Designing a minibinder against a Sesamum RNase H domain

The target, an RNase H type-1 domain-containing protein from Sesamum: MFFSLPLPLAYSRADPRDPFILHVDGSSIIEGSGAGIVITSPQGKDLEFAIKFDFKASDNEVEYEALVIGMKIAHESGARHLIAYLDSQMIVKQVEGTYEAKEENMIQYLQQIAELKTSFDSFHLI

The starting binder, 78 residues long: MSENEYSISLEFNKDNGEMTARLTFYGPLPVEIIATLKPEDPDEELSEEDLEEAEEVLEMLKRVMASIAEDYKKRKNQ

Structure prediction before any mutation:
Amino acid sequence: MFFSLPLPLAYSRADPRDPFILHVDGSSIIEGSGAGIVITSPQGKDLEFAIKFDFKASDNEVEYEALVIGMKIAHESGARHLIAYLDSQMIVKQVEGTYEAKEENMIQYLQQIAELKTSFDSFHLI
Amino acid sequence: MSENEYSISLEFNKDNGEMTARLTFYGPLPVEIIATLKPEDPDEELSEEDLEEAEEVLEMLKRVMASIAEDYKKRKNQ
Repeated sequence: MFFSLPLPLAYSRADPRDPFILHVDGSSIIEGSGAGIVITSPQGKDLEFAIKFDFKASDNEVEYEALVIGMKIAHESGARHLIAYLDSQMIVKQVEGTYEAKEENMIQYLQQIAELKTSFDSFHLI
Repeated sequence: MSENEYSISLEFNKDNGEMTARLTFYGPLPVEIIATLKPEDPDEELSEEDLEEAEEVLEMLKRVMASIAEDYKKRKNQ
């Protein structure tokens, strides 16, 4: 008996420093309030999630909730580096700190995101 | 409440071979998270690897639920 290592598939092997990719799409669930999320691992595997809210929410609330949940899923999936794509440029700028959020609920979402960002080694929202 | 108010289920659709992992959270902002898992080969029976992936997704969703519950706990303390 000898110990042997499996041969790597060199051209298909993902660099472990590659980020997880999160896509948030607030238009993917029509009935009620909801969002679609796709999380792609560094190896290229996609996991698709549908998020449904059992309450009426504004488009901004839906997108913030979906972003928060998507970041939690990425973190619990083992992501250390995360790139997130969100259609709402207002939310992107609020998270970046270049637009002020004035509504109390939006400020609370930004606090949740600020805390979640610290659980990653790197985080970019585009 | 001190008890977690959630449900987690796994459903299998034999017509298209898809598995659906569902988390429903019944807190102040009720939310349902639905993951769809596609088998590597839709024409074959579920493999041990397919079932392992489904279990991993369910365990991950349980951790996500705990994180959601912690957020609502913080809101109550404010």

The site combined an exposed strand edge of the target, around E48 to K52, with a neighbouring helix carrying I69, K72, I73 and E76. The binder laid its third strand along that edge, pairing backbone to backbone, and rested its helix against the target's. All structures here were computed, as was every verdict on whether binding rose, fell or held; nothing was measured. Each variant was made from the template, the best design up to that point.

The first mutation was M to F at position 60, in the binder's helix, where methionine lay against target F49, I73 and E76. The predicted result was a loss of binding. Phenylalanine kept target I73 and E76 but traded F49 for L5, and the pose shifted, breaking backbone hydrogen bonds to target K52 and D54. A rigid ring probably fitted this spot less easily than a flexible chain.

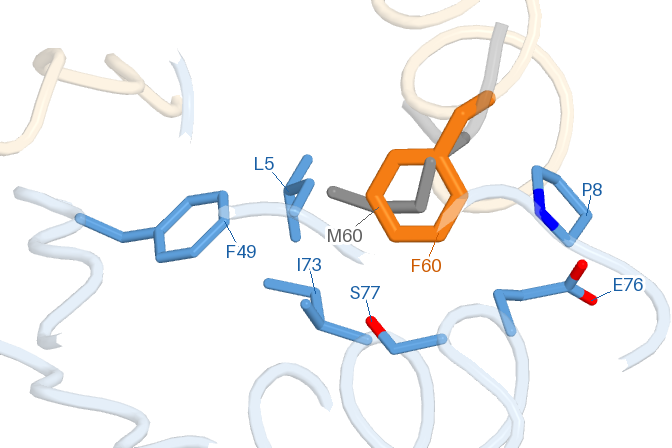
M to F at position 60 near target F49, I73 and E76, with the old side chain gray, the new one orange and target residues blue. Each close-up shows one of several predicted models, with close polar atoms joined by dashes; the text counts only contacts that most of the models share.

Next came L to Q at position 37, a binder strand residue that grazed target L47. This seemed to lower predicted affinity. Glutamine found no steady partner, and binder R63 and R75 lost hydrogen bonds farther away. A polar amide may be a poor neighbour for that leucine.

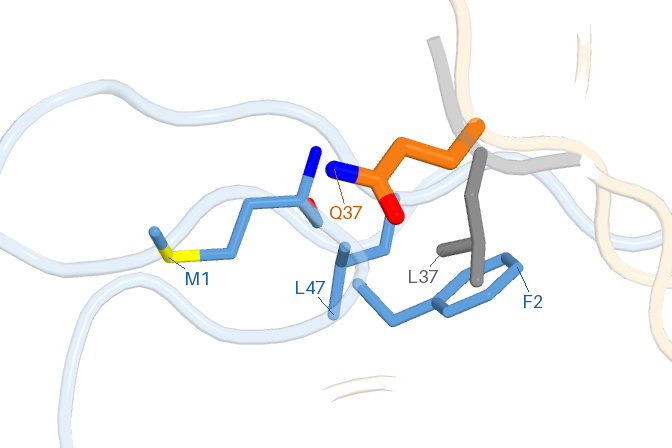
L to Q at position 37, with target M1, F2 and L47.

S to N at position 2 changed a binder loop residue with no lasting target contact. Its modelled binding paralleled the template's. Asparagine stayed clear of the target too.

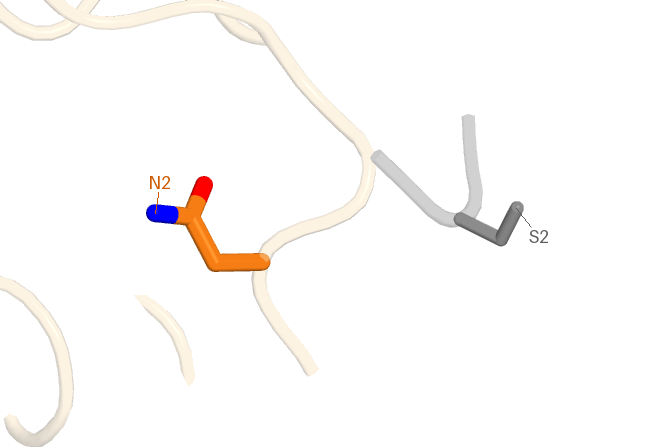
S to N at position 2, with the old binder laid onto the new pose and no target residue close enough to draw.

L to V at position 29 shortened a loop side chain resting on target F55. In the model, the complex was about as stable as before. The pose shifted, but valine still reached target F55, so a smaller hydrophobe apparently sufficed.

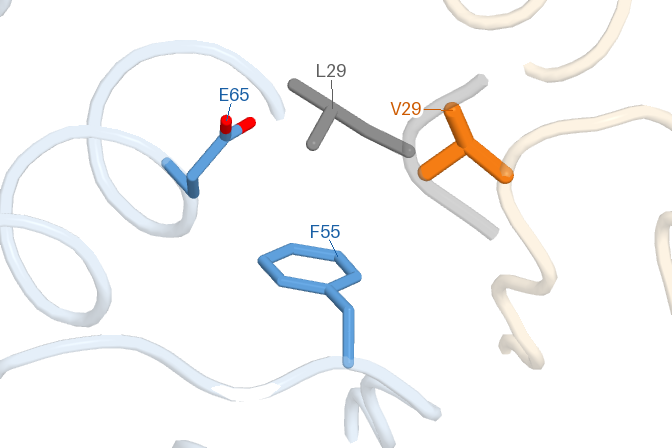
L to V at position 29, with target F55 and E65.

One variant combined E to L at position 32, I to K at 33 and V to E at 64. The backbone of binder E32 had paired with target K52, while I33 touched target F49 and I69, and V64 touched target K72, I73 and E76. The predicted outcome was a large loss, and no reliable pose emerged. Putting charges into the hydrophobic contacts at 33 and 64 is the likely cause, though no mutation was tested alone.

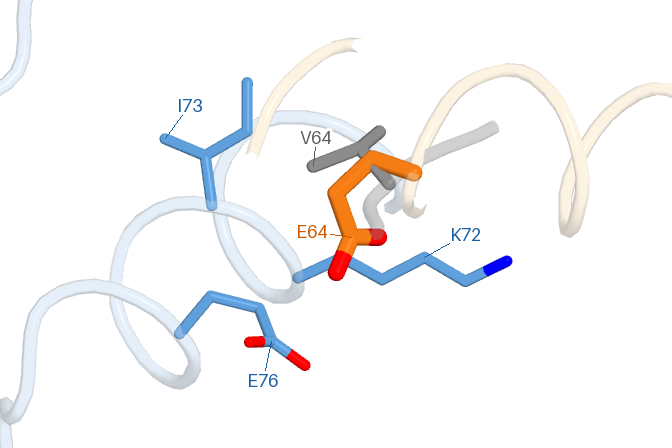
V to E at position 64, with target K72, I73 and E76.

R to K at position 75 altered a helix residue hydrogen-bonded to target Q112. Predicted affinity appeared to stay where it was. Lysine kept that bond and added a salt bridge to target E65, suggesting that either long, basic side chain would serve.

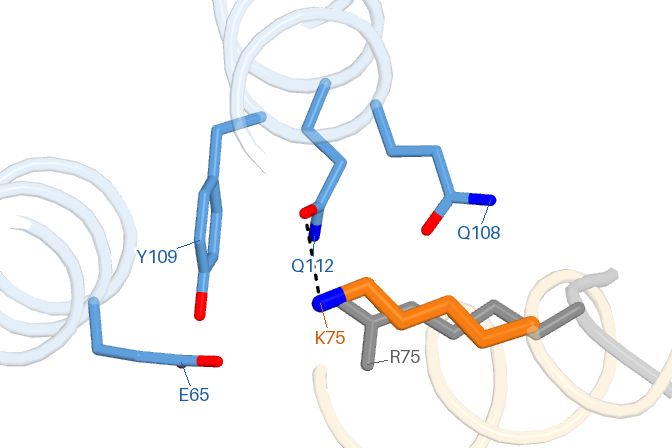
R to K at position 75, with target E65, Y109 and Q112.

L to W at position 61 enlarged a helix residue that only brushed target F49. This variant underperformed the template in predicted binding. Tryptophan packed against target F49 and I73, but the binder moved, losing contacts from its residues 29 to 31. The bulky ring seemed to win local packing at the expense of the wider fit.

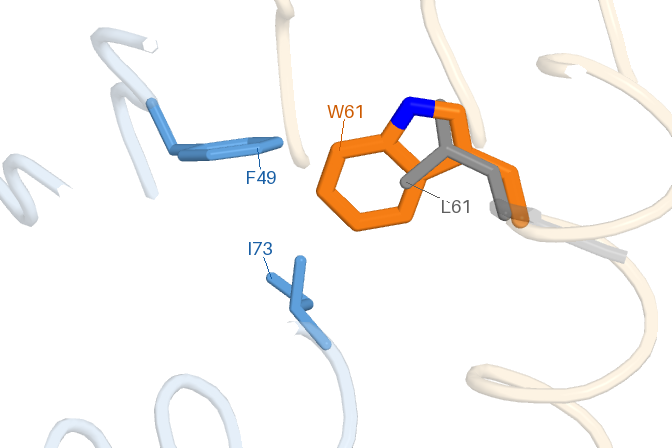
L to W at position 61, with target F49 and I73.

P to A at position 30, I to F at 33 and V to I at 64 came together. The proline had touched target D54 and F55, the isoleucine target F49 and I69, and the valine target K72, I73 and E76. The modelled complex was destabilized. Alanine gave up target F55, phenylalanine added target I51, and isoleucine kept valine's partners. The pose shifted and binder T36 lost its backbone bond to target E48. Extra bulk may have pried the strands apart, but the mutations cannot be separated.

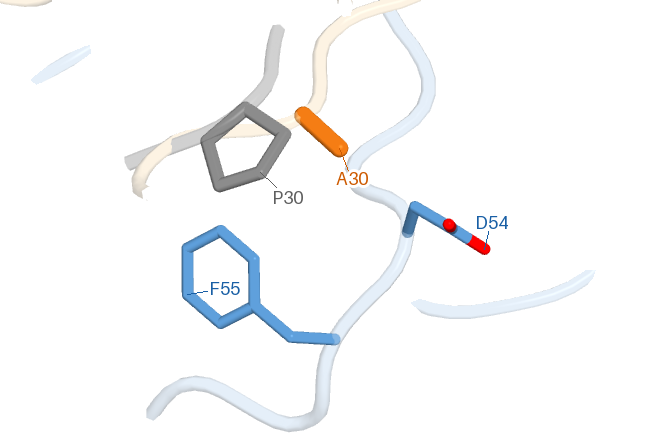
P to A at position 30, with target D54 and F55.

Another variant carried E to D at position 32, I to L at 68 and D to R at 71. Binder E32 had paired with target K52 and I68 had leaned on target K72, while D71 formed a salt bridge with that lysine and a hydrogen bond with target Q112. The computed verdict was a loss. The backbone pairing survived and leucine moved onto target I69, but arginine merely lay against target Q112, with both polar bonds gone. Reversing the charge beside target K72 is a plausible, unisolated cause.

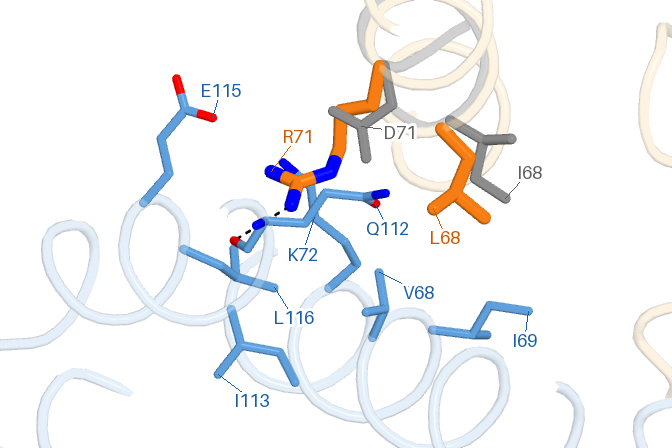
D to R at position 71 and I to L at 68, with target I69, K72 and Q112.

E to A at position 56 replaced a helix residue with no steady hold on the target. It seemed to raise predicted affinity, and this variant became the template. Alanine made no steady contact either, so the contacts do not explain the gain.

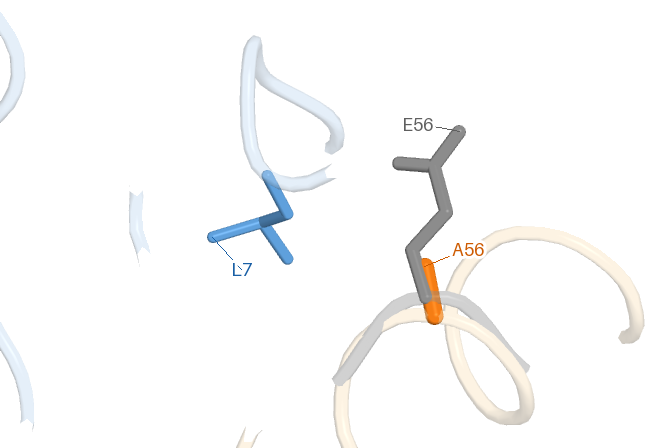
E to A at position 56, with target L7.

L to I at position 37 and E to L at 53 were then combined with A back to E at 56. In this template, binder L37 lay on target F2, E53 skimmed target F3, and A56 had no regular partner. Modelled binding roughly matched the template's, which was retained. The pose shifted, isoleucine just reached target L47, and neither 53 nor 56 held a contact. Restoring glutamate carried no evident net cost here, though the other mutations may have masked one.

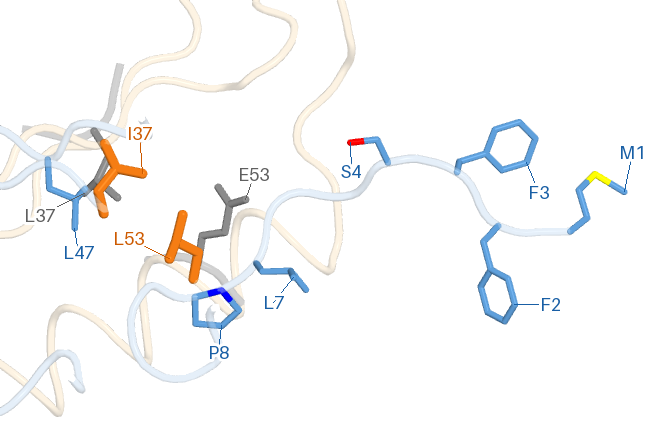
E to L at position 53 and L to I at 37, with target F2, F3 and L47.

T to Q at position 36 changed a strand residue whose backbone bonded to target E48. The modelled complex was essentially unaffected. Glutamine kept the bond, as one might expect of a main-chain interaction.

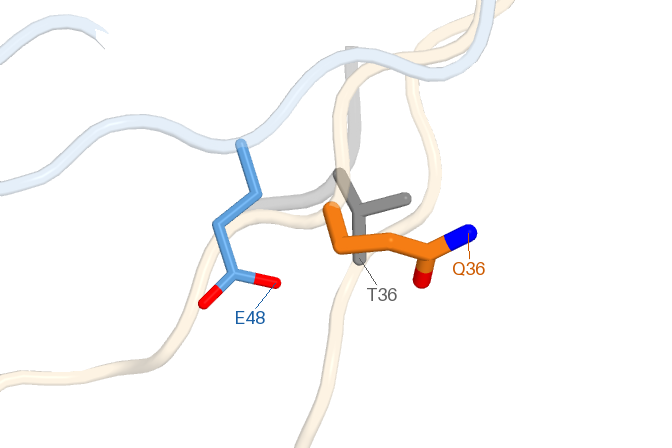
T to Q at position 36, with target E48.

E to F at position 53 revisited the helix glutamate that skimmed target F3. The prediction was a gain, and this became the template. Phenylalanine packed on target P8, and binder E40 picked up a salt bridge to target K45. The ring probably reached nonpolar surface on the target's N-terminal segment that leucine, in the earlier combination, had not engaged.

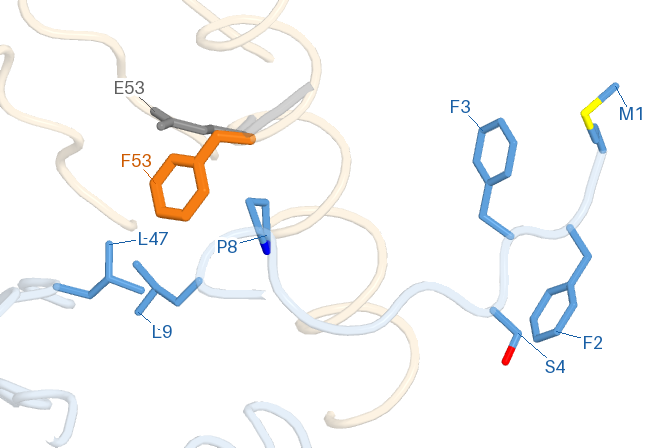
E to F at position 53, with target F2, F3 and P8.

The next variant joined F to Y at position 12, I to V at 68 and K to A at 76. Of these, only binder I68 had steady contacts, with target I69 and K72. Predicted affinity came out higher, and all three mutations were carried forward. Valine kept both partners, while 12 and 76 remained off the interface. Binder V57 now reached target L47, and binder Y72 met target F55 and E65, although a few other contacts lapsed. The helix may have settled more snugly, but no single mutation can be credited.

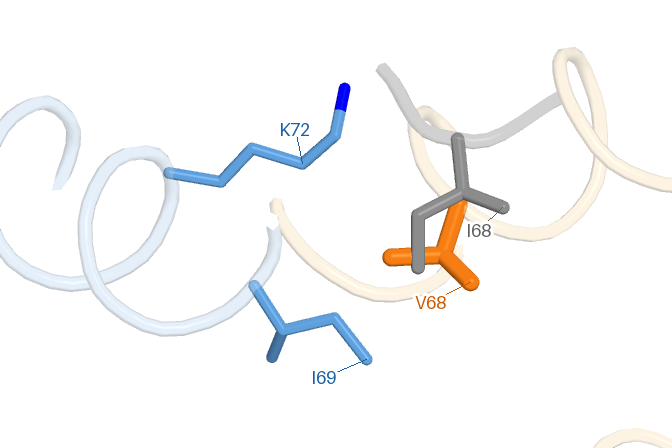
I to V at position 68, with target I69 and K72.

Y to F at position 72 removed the hydroxyl from a binder helix residue that packed on target F55 and E65 and hydrogen-bonded to the latter. In predicted binding, it fell short of the template. The ring kept its packing, but the hydrogen bond disappeared, and binder L37 and V57 lost touch with target L47. The hydroxyl likely helped anchor the helix.

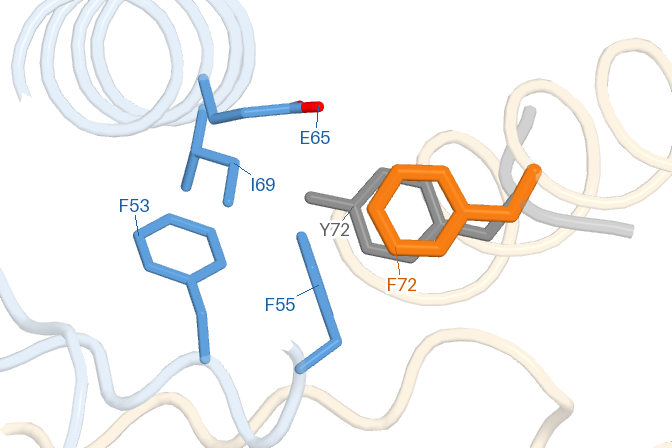
Y to F at position 72, with target F55 and E65.

L to M at position 29 returned to the loop residue on target F55. Modelling left the complex about as stable, and leucine stayed. Methionine held the same contact, as valine had, pointing to a tolerant hydrophobic position.

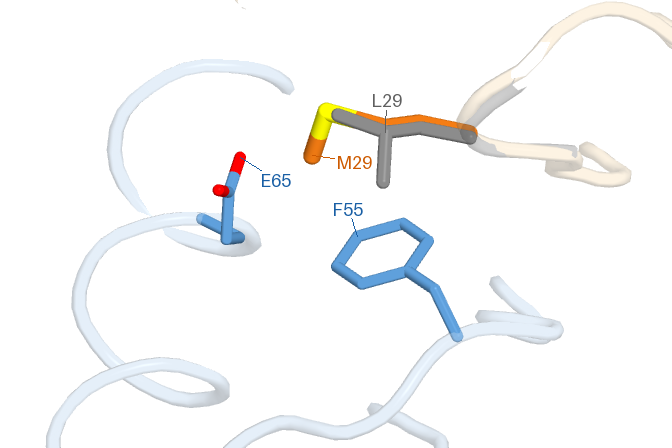
L to M at position 29, with target F55 and E65.

The best design overall: MSENEYSISLEYNKDNGEMTARLTFYGPLPVEIIATLKPEDPDEELSEEDLEFAEAVLEMLKRVMASVAEDYKKRANQ

It differed from the start by F to Y at position 12, E to F at 53, E to A at 56, I to V at 68 and K to A at 76. Its predicted binding was far better, with a confidently modelled interface in which binder F53 now lay against target F3 and L5.

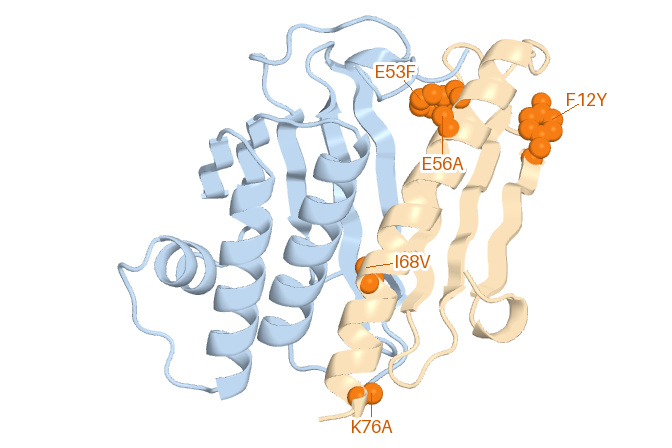
The final complex, with the target pale blue, the binder pale orange and side chains that differ from the start as orange spheres.

For this target, the predictions favor a binder whose residues 30, 32, 34 and 36 keep their backbone bonds to target D54, K52, A50 and E48. Over target F49, I69 and I73, they favor moderately sized hydrophobes: M60, L61, V64 and V68 on the binder's helix. Around that core, they favor phenylalanine at binder position 53 facing the target's N-terminal segment, tyrosine at 72 bonding to target E65, and nonpolar side chains at 29 and 37. Lysine or arginine served at 75, and, on evidence from a combined variant, an acid at 71 is worth keeping opposite target K72. The predictions argue against large rings at 60 and 61, against glutamine at 37 and, with less certainty about individual positions, against charge or added bulk at 33 and 64.